# Nanobody replacements at the interface with an Imm74 family immunity protein

The starting design was a nanobody (VHH) modelled against an Imm74 family immunity protein from Gammaproteobacteria, with CDR3 running along a target strand and CDR2 resting on the neighbouring surface. All structures and effects on binding were predicted by computation, and none was measured experimentally.

Target sequence: MKITGTNSYIILDDDGRKIKVEGEMVIGGFIADIKSIKNFEPPYKKEELTEETKREYIDKTIKKTVGTYMEIKFE

Starting nanobody: QVQLQESGGGLVQAGGSLRLSCAASGRTFSIQEMGWFRQAPGKEREFVATIVRSLGTPYYTDSVKGRFTISRDNAKNTVYLQMNSLKPDDTAVYYCAADLLIVFDGGLGEDADYWGQGTQVTVSS

A model of the two together, with the target as the first chain:
Amino acid sequence: MKITGTNSYIILDDDGRKIKVEGEMVIGGFIADIKSIKNFEPPYKKEELTEETKREYIDKTIKKTVGTYMEIKFE
Amino acid sequence: QVQLQESGGGLVQAGGSLRLSCAASGRTFSIQEMGWFRQAPGKEREFVATIVRSLGTPYYTDSVKGRFTISRDNAKNTVYLQMNSLKPDDTAVYYCAADLLIVFDGGLGEDADYWGQGTQVTVSS
């Protein structure tokens, strides 16, 4: 999983299937808003983003960033 | 399209100081993160330091903490690396790198969007 973004959003990229999560950059990381997760980004926007898949993206993101200088938390 | 130009390298004795500059030109408003790598002879290129545009929060590799300081001037689209207490092991070509996005999973890497040509730093014993 690749995680990129700006001070106001992150893109969670798992093998080209991307979700955009809005939030706020803070010292030491990023606070992601779970409610902002809607659909996959194009070209996969028509693919169903199930709650199970959302949880998988969230869990991978937390696992990859915990203990680093850019920790991502979901609220 | 972004171009990066490093400057400030040279020869310095151990214990000395140098300040590197990396000036960005082109579509610089889209740059979100800039940083420095170095490559010593016969070694892989390694991460040195990074700074994000929005908060200016720096991050350093362990071997340079307390000796090197990264800073930025957003008005000039320039980042600086102040290198103090230089050691012979700091001898390397120093590269500037830039990304259009912040990399949250491990920071700047070898896949950075833009790279400079490098500037040589040589620290004599």

Residues were numbered sequentially along each chain, without an antibody numbering scheme. In CDR3, the backbones of I102 and F104 hydrogen-bonded to those of target G5 and I3, respectively. The F104 side chain occupied a largely hydrophobic pocket whose lining included target I3, I10, M25, F30, M70 and I72. Binder D105 and D111 formed salt bridges with target K64 and K2, respectively. In CDR2, V52 and L55 lay against target M25, while T50 and Y59 met target Y69. Each mutant was compared with the parent sequence, meaning the best design at that point.

## CDR2 and CDR3 around target M25

Replacing I with S at position 102 in CDR3 made predicted affinity fall sharply. Besides pairing with target G5, the isoleucine had rested against target T6 and M25. The mutant could not be placed reliably, so its contacts were unknown, but a small polar serine probably could not supply the same hydrophobic cover.

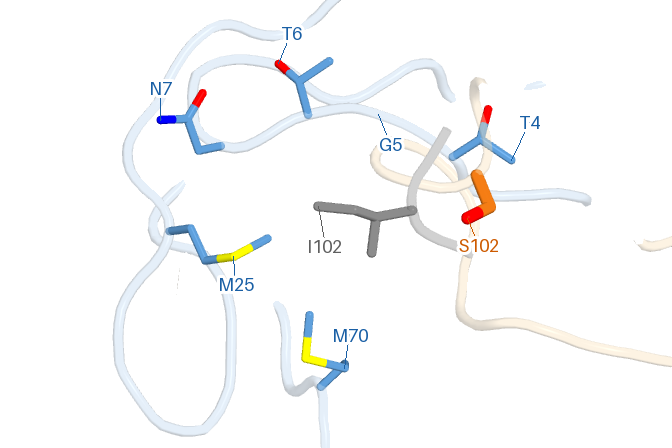
I to S at position 102, overlaid on the parent pose, with the old side chain in gray, the new one in orange and target residues, including G5, T6 and M25, in blue. In every panel, a dashed line is a polar contact in that particular model; a bond that most other predictions lack is treated as absent in the text.

V to G at position 52 in CDR2 was predicted to be very harmful. Valine had contacted target M25, and no dependable binding geometry emerged without it. Glycine removes the side chain and frees the backbone, either of which might have unsettled the loop.

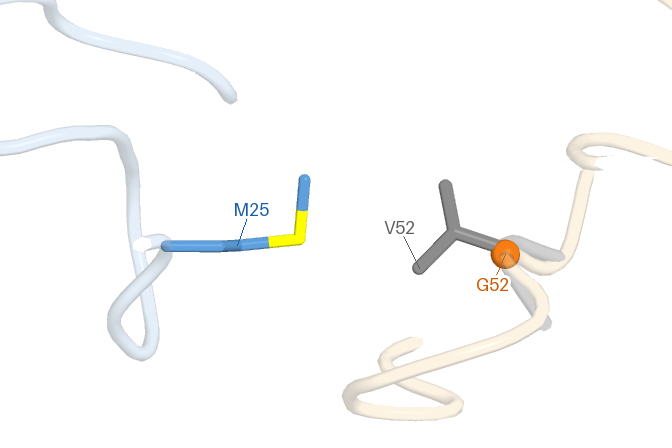
V to G at position 52, overlaid on the parent pose beside target M25.

## CDR3 along the target strand and pocket

With G to P at position 107 in CDR3, the modelled interface improved. Both residues only grazed target Y69, but the backbone of neighbouring binder G106 gained a hydrogen bond to that tyrosine, while binder L55 lost contact with target M25. Proline restricts backbone rotation and may have held the loop in a shape suited to the new bond. P107 was carried forward.

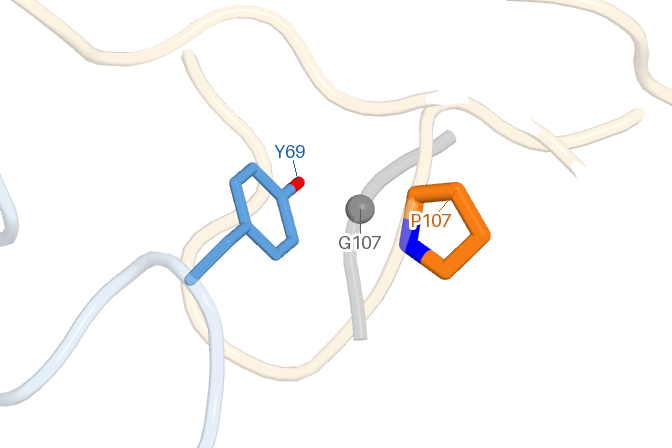
G to P at position 107, shown with target Y69.

F to Y at position 104 in CDR3 raised predicted affinity. Tyrosine preserved the pocket contacts and the backbone pairing with target I3, and added a hydrogen bond to the backbone of target T6. Binder V52 also regained contact with target M25. The hydroxyl apparently found a polar partner without displacing the ring from its hydrophobic surroundings, and Y104 entered the parent sequence.

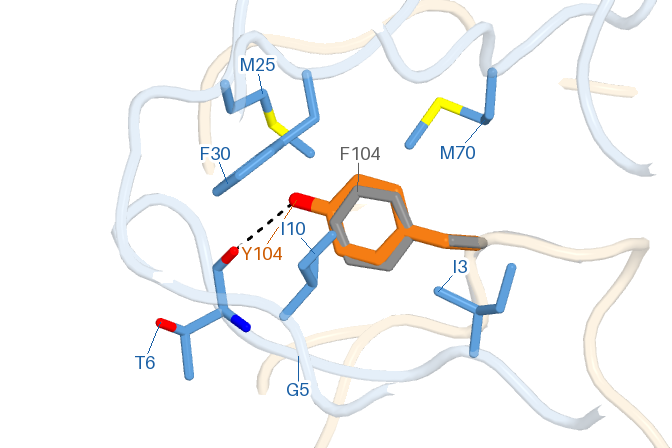
F to Y at position 104 among target I3, T6, I10, M25, F30 and M70.

After I to V at position 102, the modelled interface deteriorated severely. Isoleucine had paired with target G5 and touched target T6 and M25, whereas the valine mutant had no trustworthy placement. Valine is shorter by only a methylene group, and the old contacts did not explain so large an effect.

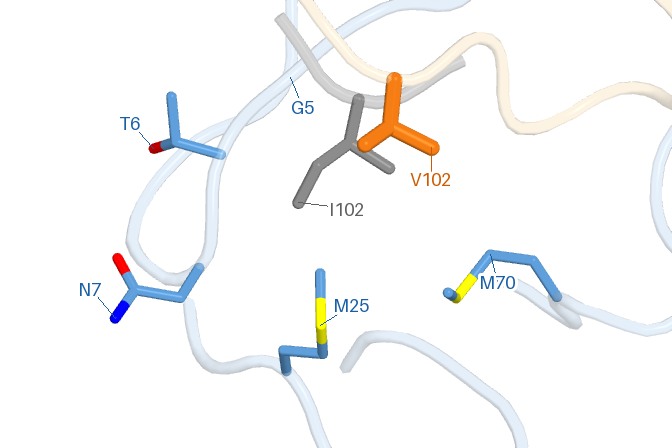
I to V at position 102 near target G5, T6, N7, M25 and M70.

A mutant combining L to V at position 55 and P to T at position 58, both in CDR2, with I to V at position 102 showed a steep fall in predicted affinity. In the parent sequence, L55 had lain against target V26 and I27, and P58 had made no persistent contact. The complex was again too uncertain to interpret, so the CDR2 pair had not compensated for V102.

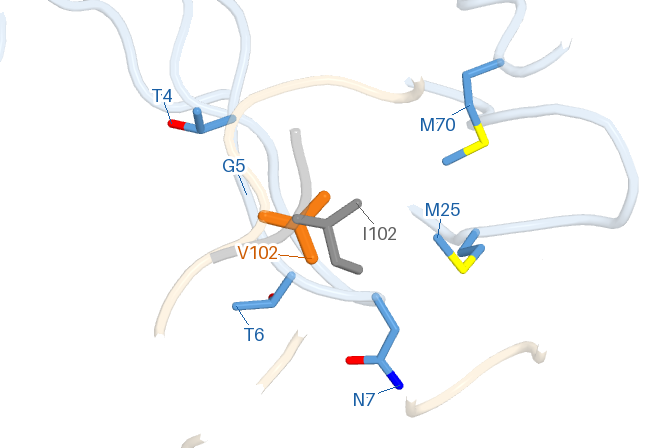
I to V at position 102 in the combined mutant, overlaid on the parent pose near target G5, T6 and M25.

P to T at position 58, I to V at position 102 and V to R at position 103 in CDR3 were together predicted to be helpful. T58 lightly touched target Y69. V102 kept the backbone bond to target G5 and the contact with target M25, though not that with target T6. Where V103 had only brushed the target, R103 approached the like charge of target K2, normally an unfavourable arrangement. In CDR2, S54 and L55 gained contacts with target M25, and T57 with target Y69. Binder Y104 lost contact with target M25, and binder D105 lost its salt bridge to target K64.

Closer seating of CDR2 may have outweighed these losses, but no single replacement could be credited. Tolerance of V102 evidently depended on the surrounding sequence. All three replacements were retained.

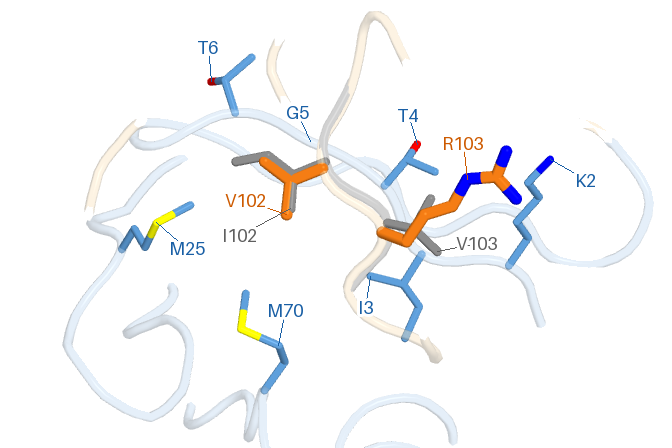
I to V at position 102 and V to R at position 103, with target K2 through T6, M25 and M70.

R to K at position 103 lowered predicted affinity. Arginine had stood close to target K2, while lysine made only glancing contact with target I3, T4 and Y69. Both are positively charged, so charge alone could not account for the preference, and the contacts offered no clear reason.

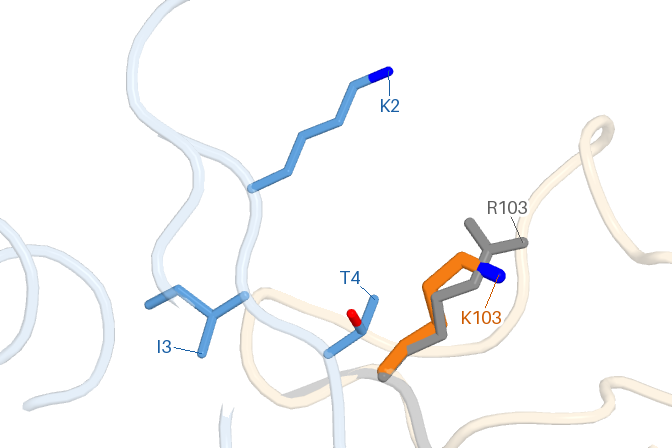
R to K at position 103 beside target K2, I3 and T4.

Y to L at position 104 was predicted to be strongly harmful. Leucine retained the backbone pairing and most pocket contacts, but lost the contact with target G5 and the hydrogen bond to target T6. Binder V52 and S54 also came away from target M25. A new contact between binder R103 and target K2 and a restored salt bridge from binder D105 to target K64 did not compensate. The pocket seemed to need the reach and flat surface of an aromatic ring.

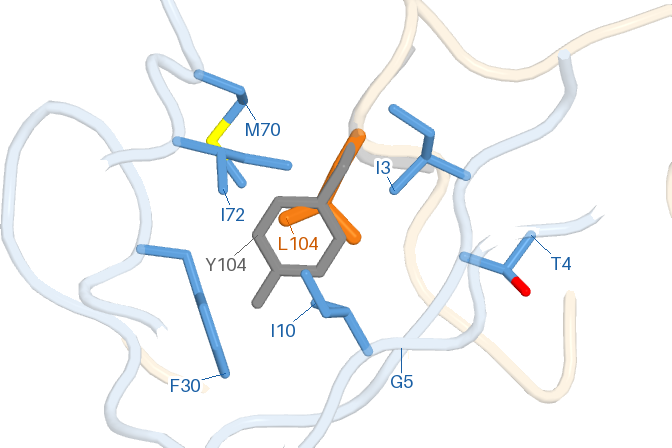
Y to L at position 104 among target I3, G5, I10, F30, M70 and I72.

## CDR1 and CDR2 near target Y69 and M70

E to Q at position 33 in CDR1 left predicted affinity essentially unchanged. Glutamate had scarcely reached target Y69, whereas glutamine hydrogen-bonded to it. Such a bond may gain little if it merely replaces bonds to water. The parent sequence kept E33.

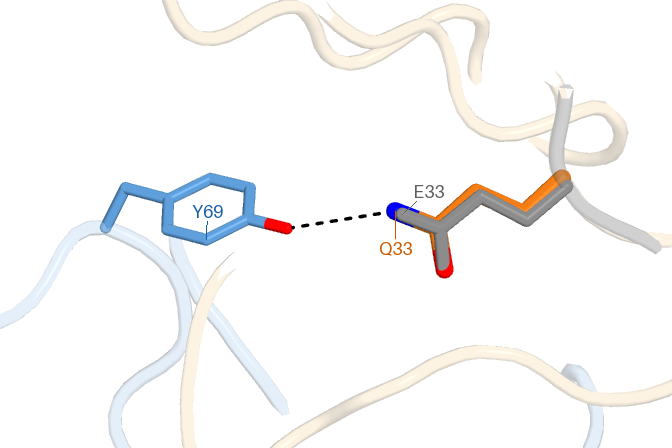
E to Q at position 33, shown with target Y69.

V to I at position 52 was predicted to be harmless but brought no advantage, and was not adopted. Isoleucine maintained the contact with target M25 and also reached target M70. Taken with the glycine mutant, this suggested that a hydrophobic side chain was useful here and that valine was already large enough.

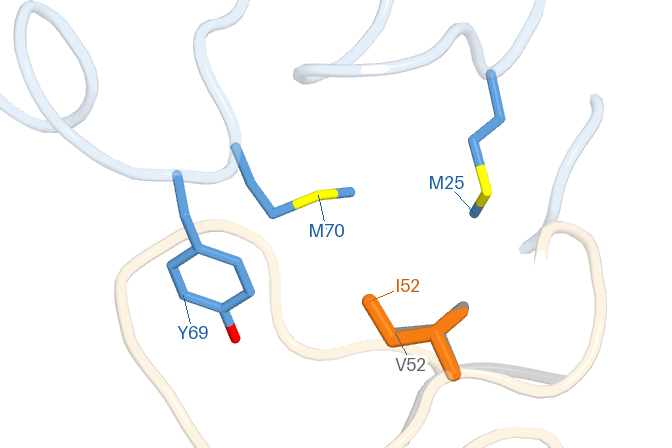
V to I at position 52 near target M25, Y69 and M70.

With Y to Q at position 59 in CDR2, the modelled interface deteriorated greatly. Both side chains lay against target Y69, so the contact itself survived. A flexible polar amide was probably a poor substitute for a broad ring against the target's tyrosine.

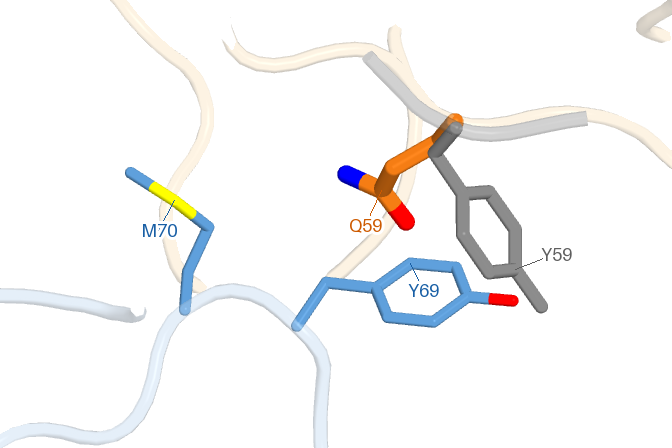
Y to Q at position 59 beside target Y69 and M70.

## The CDR3 core and adjoining CDR2 loop

V to L at position 102 caused a large fall in predicted affinity. Leucine kept the backbone bond to target G5 but lost contact with target M25, although binder D105 recovered its salt bridge to target K64. Valine and isoleucine branch at the beta carbon, which suits an extended strand, and leucine's more distant branch may have fitted this site poorly.

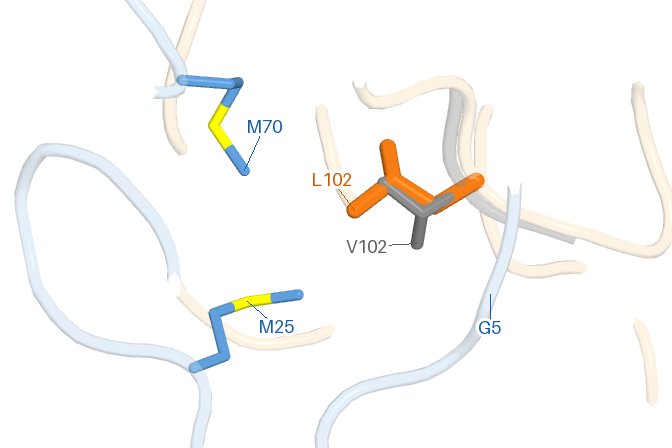
V to L at position 102 with target G5, M25 and M70.

The combination of L to S at position 55, Y to W at position 104 and G to T at position 106 was predicted to be harmful. S55 still met target M25 and V26 but no longer reached target I27. W104 stayed in the pocket, gaining target M25 and T65, losing target G5, and hydrogen-bonding to the backbone of target M70 in place of T6. T106 lacked the bond that glycine had made to target Y69.

Elsewhere, binder Q32 gained interactions with target T6 and N7, and binder E33 with target Y69, while binder V52 and S54 left target M25 and binder L101 left target G5. The net loss could not be assigned to any one replacement.

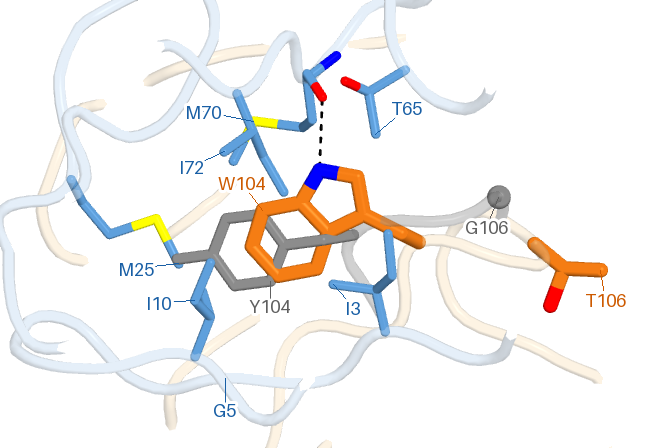
Y to W at position 104 and G to T at position 106, with target I3, I10, M25, T65, M70 and I72.

T to F at position 57 in CDR2 made the modelled interface deteriorate sharply. Threonine had rested on target Y69, whereas phenylalanine contacted target M25, V26, I27 and M70, and binder L55 lost its contact with target I27. The bulky ring may have competed with L55 for the same surface, so touching more of the target did not mean a better fit.

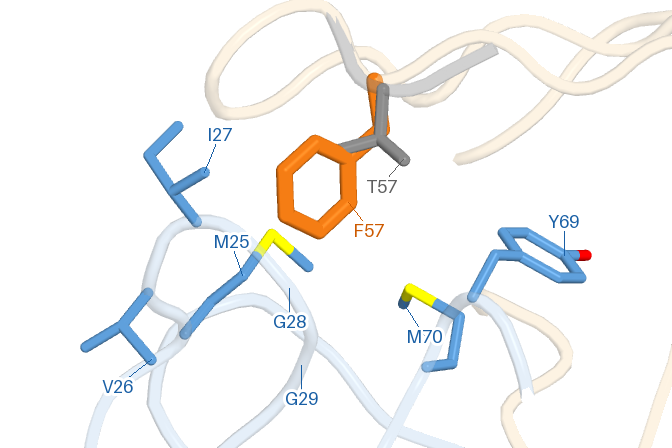
T to F at position 57 near target M25, V26, I27, Y69 and M70.

## CDR3 beside target K2 and K64

Following D to Y at position 105, predicted affinity fell steeply. Aspartate had lain against target K2, I3 and K64 and hydrogen-bonded to the I3 backbone. Tyrosine still touched target I3 and K64 and bonded to I3 through its own backbone, but lost target K2. Binder S54 and T57 also parted from target M25 and Y69, respectively. A negative charge near the target lysines probably mattered, even without a salt bridge from D105 in the parent sequence.

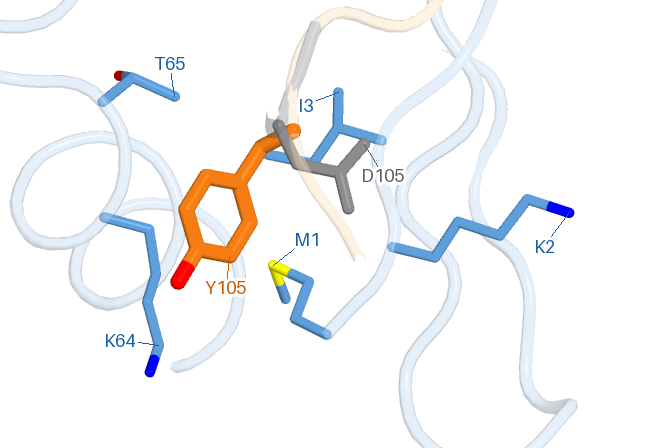
D to Y at position 105 with target M1, K2, I3, K64 and T65.

D to S at position 105 was likewise predicted to be very harmful. Serine only skimmed target I3 and Y69, giving up the lysine contacts and the hydrogen bond, and binder T57 again left target Y69. The poor showing of both a large and a small neutral residue pointed to a role for the carboxylate.

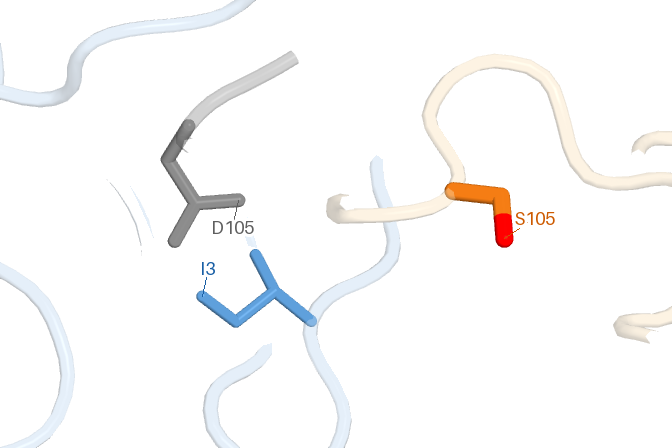
D to S at position 105 beside target I3, with the parent nanobody overlaid on the mutant pose.

## CDR2 against the target loops

Y to F at position 59 was predicted to be neutral, and the parent sequence kept Y59. Phenylalanine lay against target Y69 as tyrosine had. Alongside the glutamine mutant, this implied that the ring mattered and the hydroxyl was dispensable.

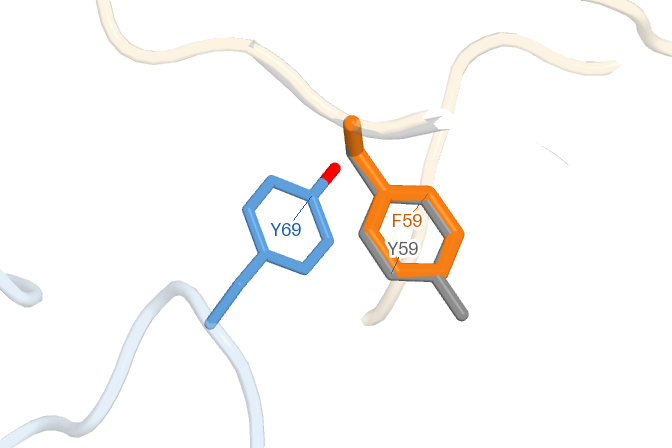
Y to F at position 59, shown with target Y69.

L to V at position 55, made alone, greatly reduced predicted affinity. Like leucine, valine contacted target M25, V26 and I27. Binder S54 lost target M25, while binder T50 gained target Y69 and binder T57 gained target M70 and a hydrogen bond to the backbone of target G28. These shifts suggested a repositioned loop but did not explain the size of the loss.

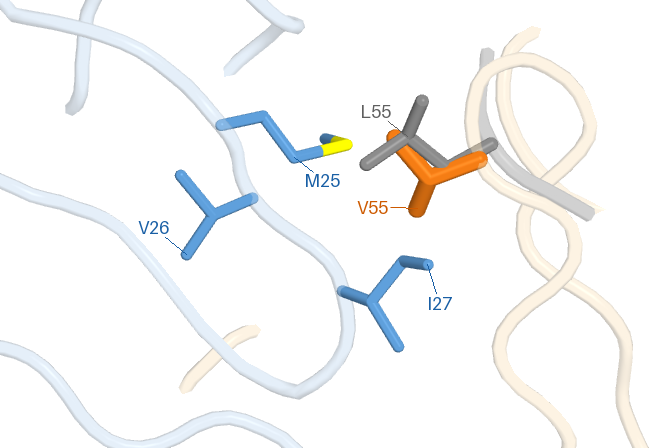
L to V at position 55 beside target M25, V26 and I27.

## The whole interface

The best design carried P to T at position 58, I to V at position 102, V to R at position 103, F to Y at position 104 and G to P at position 107. Its interface was modelled with confidence and was greatly improved over that of the starting design.

Final nanobody: QVQLQESGGGLVQAGGSLRLSCAASGRTFSIQEMGWFRQAPGKEREFVATIVRSLGTTYYTDSVKGRFTISRDNAKNTVYLQMNSLKPDDTAVYYCAADLLVRYDGPLGEDADYWGQGTQVTVSS

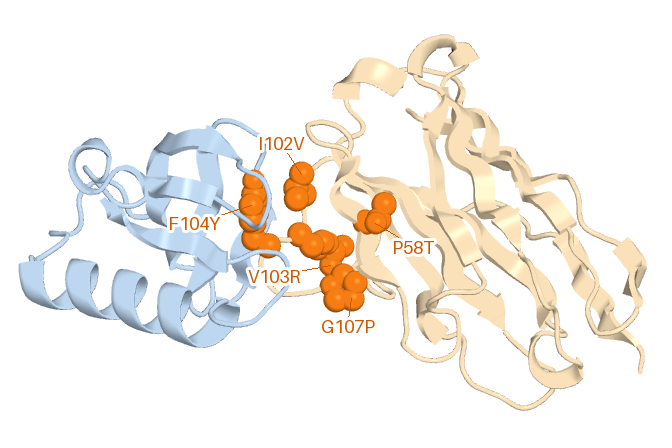
The final complex, with the target in pale blue, the nanobody in pale orange and side chains that differ from the start as orange spheres.

Against this target, the predictions favoured a CDR3 that paired with the backbone of target I3 and G5 and placed an aromatic residue in the pocket, preferably Y104 with its added bond to target T6. Around it, they favoured aspartate at binder position 105 near the target lysines, arginine over lysine at 103, and proline at 107 beside the hydrogen-bonding G106. Position 102 suited a beta-branched hydrophobic residue, although valine succeeded only in the company of T58 and R103. Binder L101 and D111 contacted the target strand in both the starting and final designs but were never varied.

In CDR2, the predictions favoured valine or isoleucine at 52 and leucine at 55 over the surface around target M25, with tyrosine or phenylalanine at 59 against target Y69. They disfavoured glycine at 52, valine at 55, a bulky ring at 57, serine or leucine at 102, loss of the aromatic ring at 59 or 104, and neutral replacements for the aspartate at 105.